# Sequence variants of a nanobody against the A-type ATP synthase subunit F

The target is subunit F of the A-type ATP synthase.

Target sequence: MRVALVADFDTAIGFKLAGLKEVYAVTDGRQAEEVINKLTKNAEIGIIIITESLANQIRQYIKEKLYERLIPIIVEIPDKKWAPTAMEFIKDIVKRTIGIELLIG

Starting nanobody: QVQLVESGGALVQPGGSLRLSCAASGFTGRIRSMRWYRQAPGKEREWVAGMYLDIDYISYEDSVKGRFTISRDDARNTVYLQMNSLKPEDTAVYYCNVLYYEHYWGQGTQVTVSS

Modelled complex:
């Protein structure tokens, strides 16, 4: 199971530099929804991380299309400077994908 | 009728401790996260701590790590923020946030750290 991030450019760069491979920089909720819609078709993606401000722009989409699914799990992160702490956060979140694989059965 | 009620805010001396509570009612489904935010006078609201219930994960803002602990009482449907080693810069209104289908906010509880 892999972890993907959908975020503004600055947050996306911070997570990419911290080693996350599936990073998608978007400028608004419309682009975020397009990216997430494609990601949900990939069963290898167990967690999608999204910034709180982008999630708020697509709240209805999340409620109606994503929350009914077992995967991917949507994790909303605060809008803050992530560069200094992204590596630790990524390591912790990736460990949680093991638990998600056990739930899919 | 979803409700969030914070309590526990008080005036406390530097170095002291407080325990904030957030009683959540009216949620009939899966709660995704429970979080604490704070807002000091003249500043923007900032995230303090969060429980990511879908992935069983807890995270803290750097300035509170080691001093604050977020926890949950499933039997009472209540989330707590234990605040130790309080500093004047922790003075703020503390808000509970619950992510259910959307974000729900409490009205806030005042924490003042002063001599």
């Amino acid at each position: 199971m892999r972890v993907a991030l959908v975020a503004d450019f600055d947050t996306a760069i911070g997570f990419k530099l911290a080693g996350l491979k599936e990073v998608y920089a978007v400028t608004d909720g419309r682009q975020a929804e397009e990216v997430i819609n494609k990601l949900t078709k990939n069963a290898e993606i167990g967690i999608i991380i999204i910034t709180e401000s982008l999630a708020n722009q697509i709240r209805q989409y999340i409620k109606e299309k994503l929350y009914e699914r077992l995967i991917p799990i949507i994790v909303e992160i605060p809008d803050k400077k992530w560069a200094p702490t992204a590596m630790e956060f990524i390591k912790d979140i990736v460990k949680r994908t093991i638990g998600i694989e056990l739930l899919i059965g | 009728q979803v409700q969030l009620v914070e309590s526990g805010g008080a005036l406390v001396q530097p170095g002291g401790s407080l325990r904030l509570s957030c009683a959540a009612s009216g949620f009939t489904g899966r709660i995704r996260s429970m979080r604490w935010y704070r807002q000091a006078p003249g500043k923007e609201r900032e995230w303090v701590a969060g429980m990511y219930l879908d992935i069983d994960y807890i995270s803290y803002e750097d300035s509170v790590k080691g001093r604050f602990t977020i926890s949950r009482d499933d039997a009472r449907n209540t989330v707590y923020l234990q605040m130790n080693s309080l500093k004047p810069e922790d003075t703020a209104v503390y808000y509970c946030n619950v992510l259910y289908y959307e974000h729900y906010w409490g009205q806030g509880t005042q924490v003042t750290v002063s001599s």

Every structure and binding effect described here is a computational prediction, not a measurement.

## 1. Tyrosine 52 to alanine, aspartate 54 to serine

Residues are numbered sequentially along each chain. The first variant changes two CDR2 positions of the starting design, which serves as the current lead. Tyr52 packs against the target's Val75, and Asp54 against its Ile73.

The variant far underperforms the lead in silico, and the lead stands. The model offers no reliable placement from which to read new contacts. Alanine lacks the aromatic ring that covers Val75, a plausible part of the loss, though the serine substitution is not separated from it.

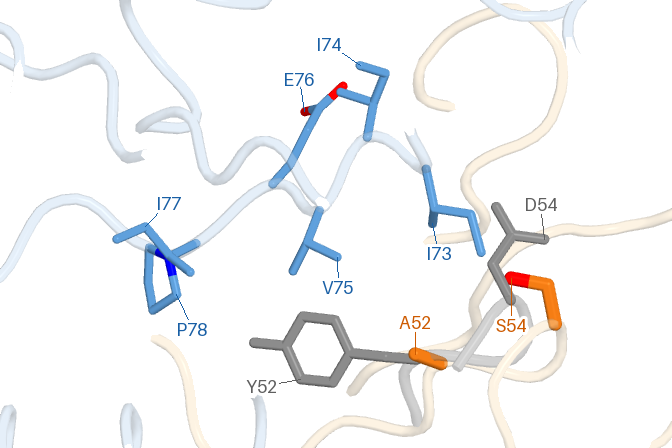
Tyrosine 52 to alanine and aspartate 54 to serine, laid onto the earlier design's pose, with old side chains gray, new ones orange and target residues Ile73 to Pro78 blue. Only one of the repeated predictions is pictured each time, with dashes for its possible hydrogen bonds; the description keeps to bonds found in a majority of the models.

## 2. Tyrosine 100 to methionine, tyrosine 101 to glycine

Both substitutions fall in CDR3. In the lead, Tyr100 makes only marginal contact with the target's Tyr67, while Tyr101 packs on the target's Lys63.

Predicted affinity is essentially unchanged, and the lead is kept. Met100 has no lasting contact, and Gly101 only grazes the target's Arg59, Lys63 and Tyr67. The pair of tyrosine side chains therefore seems to contribute little here.

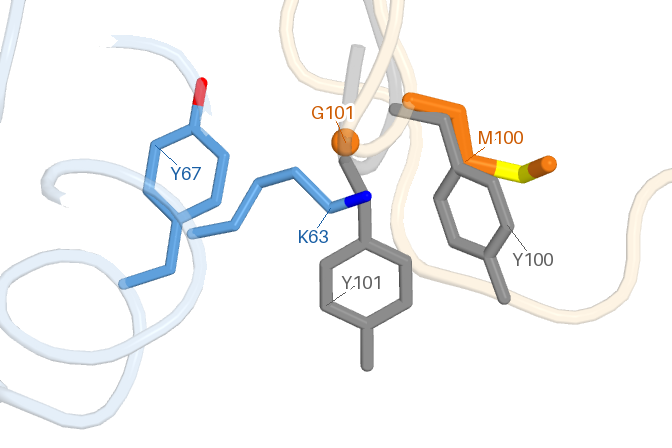
Tyrosine 100 to methionine and tyrosine 101 to glycine, near target residues Lys63 and Tyr67.

## 3. Tyrosine 52 to phenylalanine, glutamate 102 to tyrosine

Tyr52 again covers the target's Val75. Glu102, in CDR3, packs on the target's Arg59 and forms a salt bridge with its Lys63.

In silico the variant performs on a par with the lead, which is retained. Phe52 keeps the contact with Val75, as expected if the aromatic ring matters more than the hydroxyl. Tyr102 packs on Arg59 and Lys63 without the salt bridge, while the binder's Arg35 gains one with the target's Glu52.

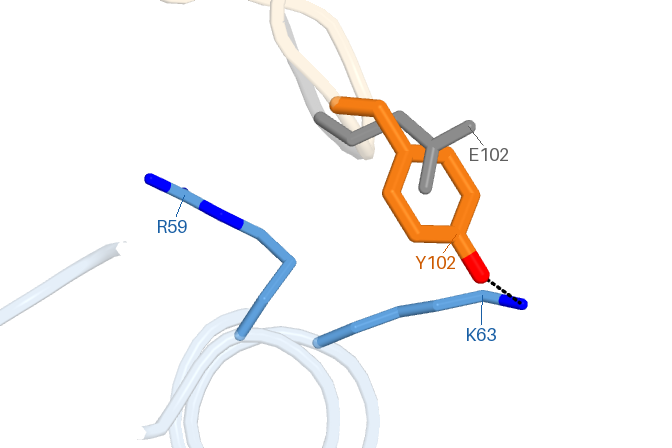
Glutamate 102 to tyrosine, beside target residues Arg59 and Lys63.

## 4. Arginine 32 to proline, arginine 35 to proline

These CDR1 arginines both reach the target's backbone through their side chains: Arg32 hydrogen-bonds at Tyr67 and packs on that residue, and Arg35 does the same at Glu76.

Predicted affinity decreases sharply, so both arginines stay. No dependable pose emerges. Proline can supply neither the positive charge nor the side-chain hydrogen bonds, which probably accounts for some of the loss; the two positions cannot be told apart.

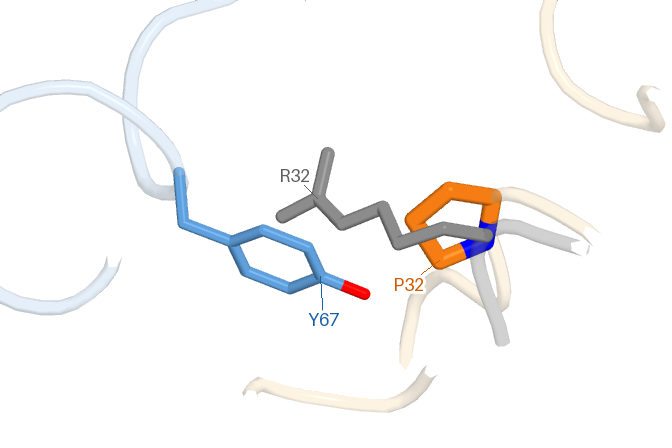
Arginine 32 to proline, facing target residue Tyr67.

## 5. Tyrosine 52 to arginine, tyrosine 101 to phenylalanine

Tyr52 is the residue packed on the target's Val75; Tyr101 lies against the target's Lys63.

This variant falls far below the lead in silico and is dropped. Its contacts cannot be read with confidence. Arginine would put a charge beside nonpolar Val75, a likely handicap, although the change at 101 was made at the same time.

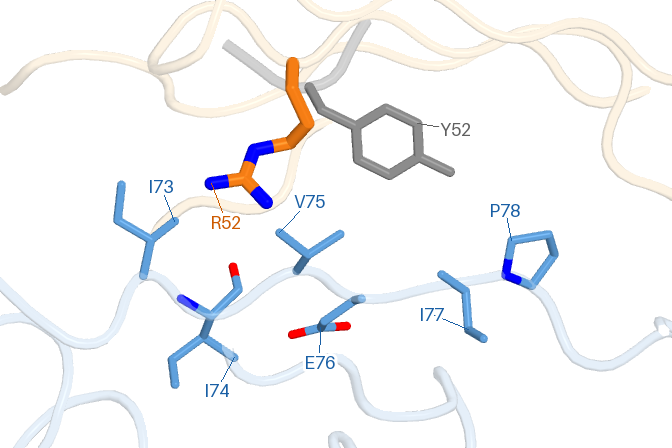
Tyrosine 52 to arginine, laid onto the earlier design's pose, with target residues Ile73 to Pro78.

## 6. Arginine 32 to isoleucine, serine 59 to phenylalanine

Arg32 holds the target's Tyr67 by packing and by a side-chain hydrogen bond to its backbone. Ser59, in CDR2, makes only slight contact with the target's Phe89.

The variant ranks far behind the lead, which remains in place. The prediction does not settle on a credible interface. Isoleucine cannot replace arginine's hydrogen bonding, a probable cost, but the much larger residue at 59 may also contribute.

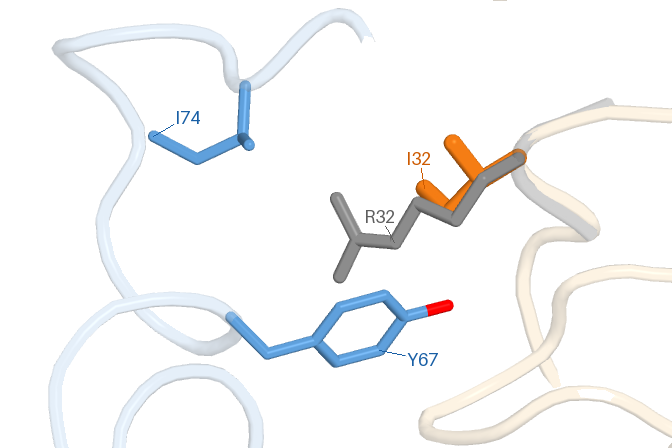
Arginine 32 to isoleucine, near target residues Tyr67 and Ile74.

## 7. Leucine 99 to tyrosine, tyrosine 101 to phenylalanine

Leu99, in CDR3, packs on the target's Glu76, and Tyr101 on its Lys63.

Predicted affinity drops steeply, and neither substitution is carried forward. With no trustworthy pose, the contacts do not explain the result. Tyrosine is bulkier than leucine and may fit poorly at 99, but this remains a guess while the two changes are combined.

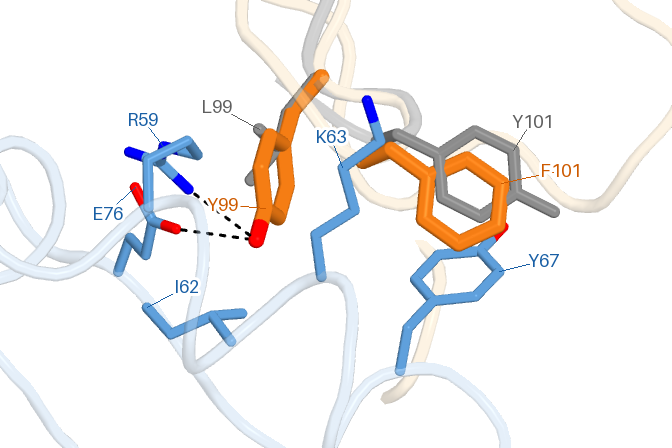
Leucine 99 to tyrosine and tyrosine 101 to phenylalanine, among target residues Arg59, Ile62, Lys63, Tyr67 and Glu76.

## 8. Arginine 32 to lysine, tyrosine 101 to asparagine

The same Arg32 contacts with the target's Tyr67 are at stake, together with the packing of Tyr101 on its Lys63.

The result is nearly level with the lead, and the lead does not change. Lys32 still packs on Tyr67 and hydrogen-bonds to the backbone of the target's Ile74, while Asn101 packs on Lys63 and Tyr67. Lysine preserves arginine's positive charge and hydrogen-bonding ability, which may be why the change is tolerated.

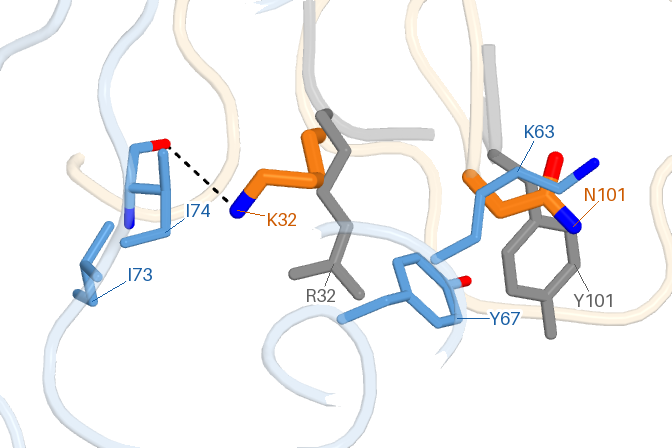
Arginine 32 to lysine and tyrosine 101 to asparagine, with target residues Lys63, Tyr67, Ile73 and Ile74.

## 9. Aspartate 54 to glutamate, tyrosine 57 to threonine, histidine 103 to glycine

Asp54 packs on the target's Ile73. Tyr57, also in CDR2, packs on the target's Phe89, Asp92 and Ile93 and hydrogen-bonds to Asp92. His103, in CDR3, hydrogen-bonds to the target's Glu76.

This variant outperforms the lead in silico and replaces it, so Glu54, Thr57 and Gly103 are carried forward. Glu54 keeps its contact with Ile73, Thr57 retains only Asp92, and Gly103 touches nothing steadily. Meanwhile the binder's Arg30 gains packing and hydrogen bonds at the target's Tyr67. That gain may offset the lost contacts, but no single substitution can be credited.

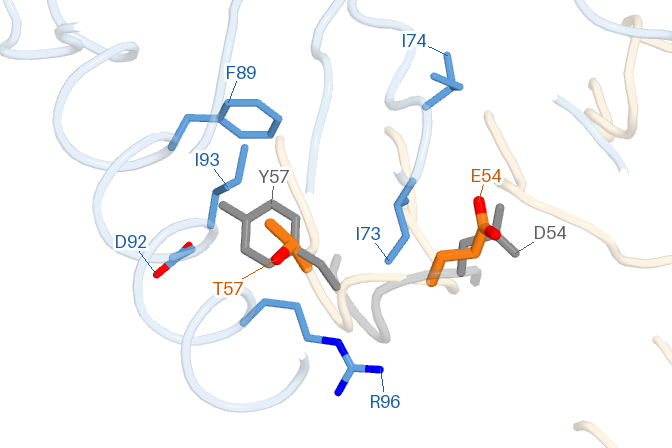
Aspartate 54 to glutamate and tyrosine 57 to threonine, near target residues Ile73, Ile74, Phe89, Asp92, Ile93 and Arg96.

## 10. Isoleucine 55 to arginine, tyrosine 101 to histidine

In the new lead, Ile55 of CDR2 packs on the target's Ile73, Val75 and Ile93. Tyr101 packs on the target's Lys63 and Tyr67, and its backbone hydrogen-bonds to Arg59.

The variant does far worse than the lead in silico and is set aside. No pose is firm enough to interpret. A charged arginine is poorly suited to the nonpolar trio around Ile55, which plausibly weighs on the result alongside any effect at 101.

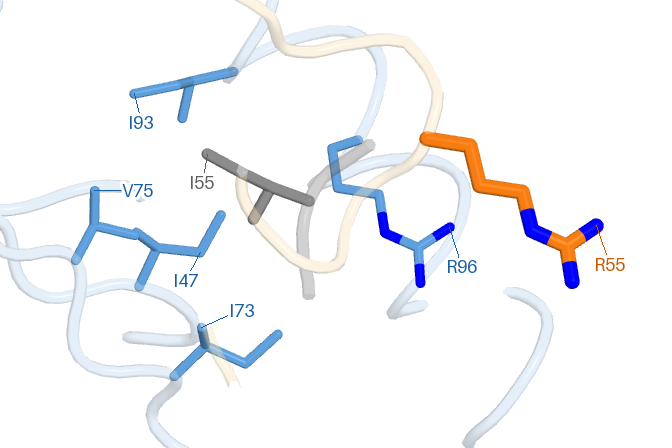
Isoleucine 55 to arginine, laid onto the earlier design's pose, with target residues Ile47, Ile73, Val75, Ile93 and Arg96.

## 11. Arginine 32 to glycine, glutamate 54 to aspartate

Arg32 now packs on the target's Tyr67 and Glu76, forms a salt bridge with Glu76 and hydrogen-bonds to the backbone of Ile74, despite lying close to the like-charged Arg59. Glu54 packs on the target's Ile73.

Predicted affinity falls heavily, leaving the lead as it was. Asp54 still packs on Ile73, whereas Gly32 has no steady contact. The missing arginine side chain is thus the likelier cause, though the variant does not isolate it.

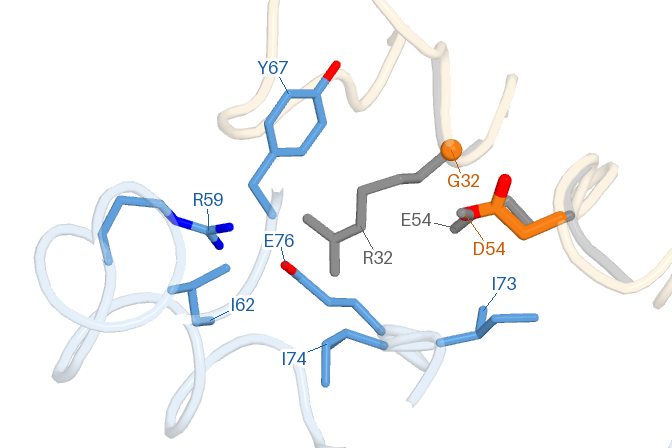
Arginine 32 to glycine and glutamate 54 to aspartate, with target residues Arg59, Ile62, Tyr67, Ile73, Ile74 and Glu76.

## 12. Arginine 30 to leucine, isoleucine 55 to arginine

Arg30, in CDR1, packs on the target's Tyr67 and hydrogen-bonds to it through both backbone and side chain. Ile55 sits on the target's Ile73, Val75 and Ile93.

The variant trails the lead by a wide margin in silico, and both original residues remain. The predicted complex is too uncertain to yield contacts. Leucine cannot make arginine's side-chain hydrogen bond, and arginine again brings charge to a nonpolar patch; either could be responsible.

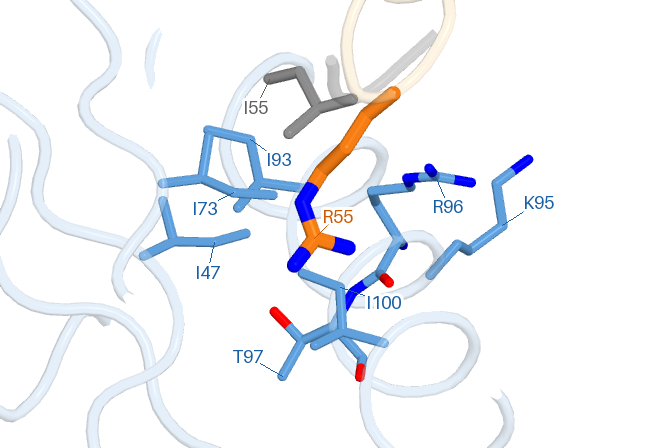
Isoleucine 55 to arginine, laid onto the earlier design's pose, with target residues Ile47, Ile73, Ile93, Lys95, Arg96, Thr97 and Ile100.

## 13. Glycine 29 to phenylalanine, tyrosine 101 to arginine

Gly29, in CDR1, scarcely meets the target's Tyr67. Tyr101 packs on the target's Lys63 and Tyr67, with a backbone hydrogen bond to Arg59.

A large decrease in predicted affinity follows, and the lead is unchanged. The interface cannot be modelled reliably. Arginine at 101 would face the positive Arg59 and Lys63, so repulsion is a reasonable suspicion, but the bulky phenylalanine at 29 is not ruled out.

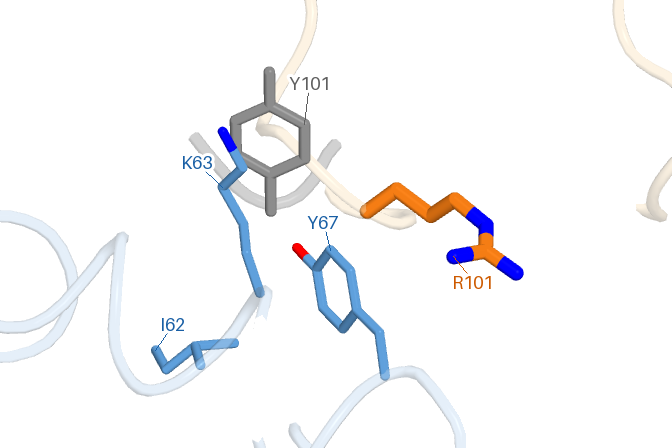
Tyrosine 101 to arginine, near target residues Ile62, Lys63 and Tyr67.

## 14. Glycine 29 to serine, leucine 99 to tryptophan

Gly29 has its slight contact with the target's Tyr67, and Leu99 packs on the target's Glu76.

The variant greatly underperforms the lead in silico, so glycine and leucine stay. Without a convincing pose, the contacts leave the cause open. Tryptophan is far larger than leucine, and crowding at 99 is one possibility.

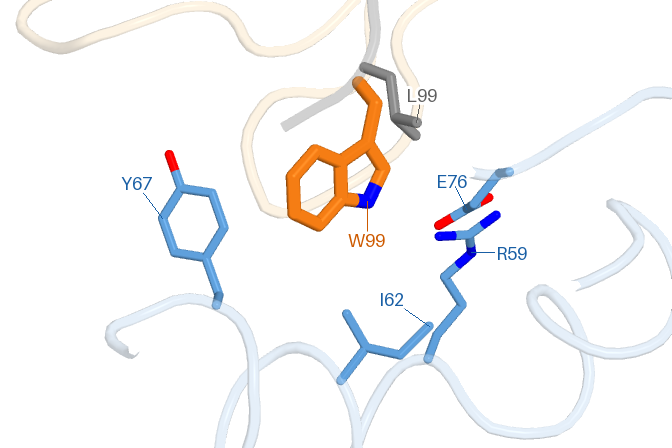
Leucine 99 to tryptophan, laid onto the earlier design's pose, with target residues Arg59, Ile62, Tyr67 and Glu76.

## 15. Glycine 29 to leucine, tyrosine 52 to phenylalanine, leucine 99 to proline

Tyr52 now packs on the target's Val75 and Phe89. Gly29 and Leu99 keep their places near the target's Tyr67 and Glu76, respectively.

Predicted affinity is again much lower, and none of the three substitutions is adopted. No settled interface is available. Since phenylalanine 52 was tolerated in an earlier variant, the changes at 29 and 99 are more likely sources of trouble, although the background differs.

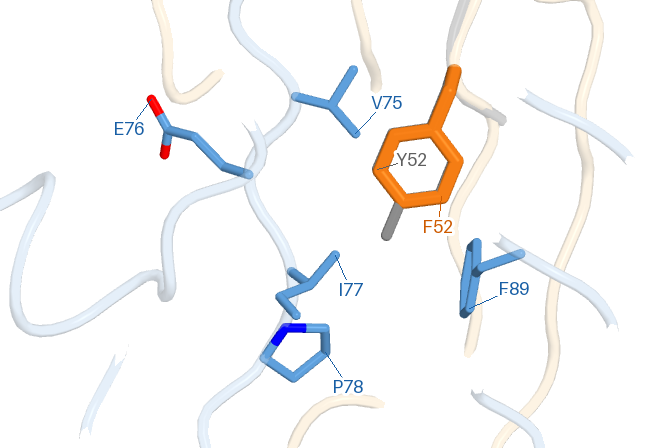
Tyrosine 52 to phenylalanine, beside target residues Val75, Glu76, Ile77, Pro78 and Phe89.

## 16. Serine 59 to aspartate, tyrosine 101 to glutamate

In the lead, Ser59 packs on the target's Phe89. Tyr101 packs on Lys63 and Tyr67, and its backbone hydrogen-bonds to Arg59.

The variant outperforms the lead in silico and takes its place, carrying Asp59 and Glu101 forward. Asp59 still packs on Phe89 and adds a salt bridge with the target's Lys80; Glu101 keeps all of its predecessor's contacts. Negative charge near these basic target residues probably helps, though the two substitutions share any credit.

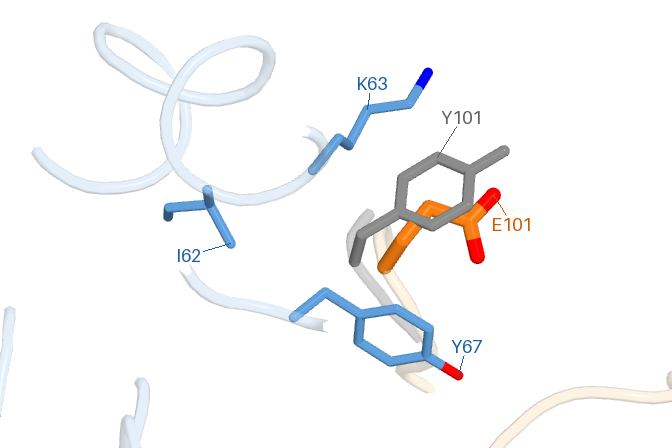
Tyrosine 101 to glutamate, near target residues Ile62, Lys63 and Tyr67.

## 17. Tyrosine 52 to arginine, tyrosine 100 to aspartate, glutamate 101 to glutamine

Tyr52 packs on the target's Val75, Ile77 and Phe89, while Tyr100 barely reaches its Tyr67. Glu101 packs on Lys63 and Tyr67, with its backbone hydrogen-bonded to Arg59.

The variant ranks far below the lead, which is retained. Its pose is too doubtful for new contacts to be assigned. Arginine 52 would replace an aromatic ring with a charge on a largely nonpolar surface, a likely but unisolated cause.

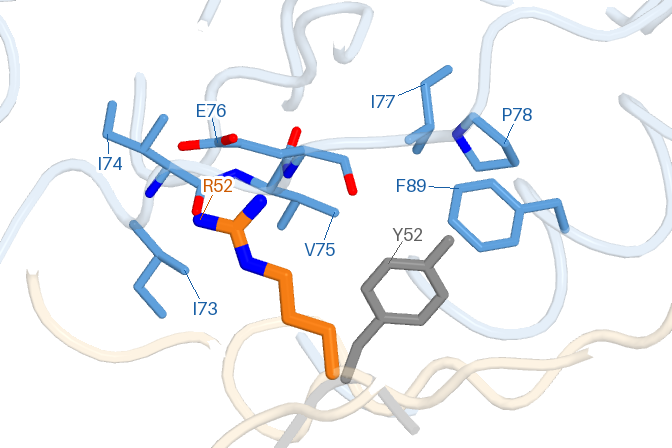
Tyrosine 52 to arginine, laid onto the earlier design's pose, with target residues Ile73 to Pro78 and Phe89.

## The final design

The best design overall is the lead from variant 16. It combines Glu54, Thr57, Asp59, Glu101 and Gly103, and its predicted affinity is far higher than that of the starting nanobody.

Final design: QVQLVESGGALVQPGGSLRLSCAASGFTGRIRSMRWYRQAPGKEREWVAGMYLEIDTIDYEDSVKGRFTISRDDARNTVYLQMNSLKPEDTAVYYCNVLYEEGYWGQGTQVTVSS

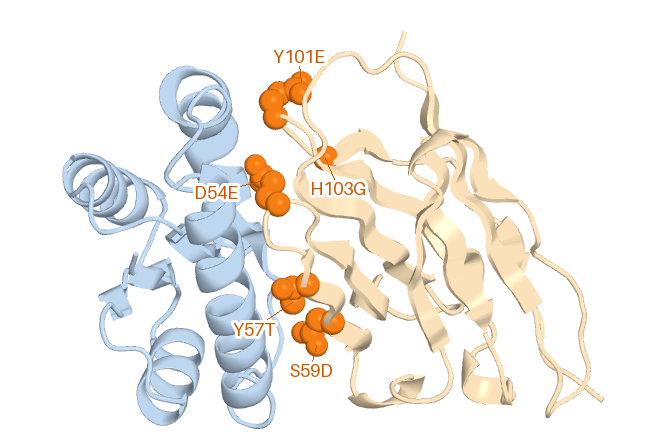
The whole final complex, with the target pale blue, the binder pale orange and the side chains that differ from the start shown as orange spheres.

## What this target wants from a binder

The predictions favor a nonpolar CDR2 centre flanked by charged residues. Position 55 calls for a nonpolar side chain such as isoleucine against the target's Ile73, Val75 and Ile93; both variants with arginine there fail, each alongside another change. Position 52 favors an aromatic residue over Val75. Phenylalanine can stand in for tyrosine, while alanine and arginine appear only in variants that fare badly.

In CDR1, position 32 favors a positively charged side chain that can hydrogen-bond near the target's Tyr67 and Ile74. Lysine is tolerated, whereas proline, isoleucine and glycine accompany large losses. Arg30 appears useful at Tyr67, on thinner evidence.

Near the target's basic residues, the predictions favor acidic side chains: Asp59 by Lys80, and Glu101 by Arg59 and Lys63. Position 101 is otherwise forgiving, since glycine and asparagine cost little, but adding positive charge there looks unwise. At 102, the salt bridge with Lys63 seems dispensable, as tyrosine was tolerated.

Leucine 99 and glycine 29 are best left alone, with some doubt: every variant that changes either one fails, but always in combination with other substitutions.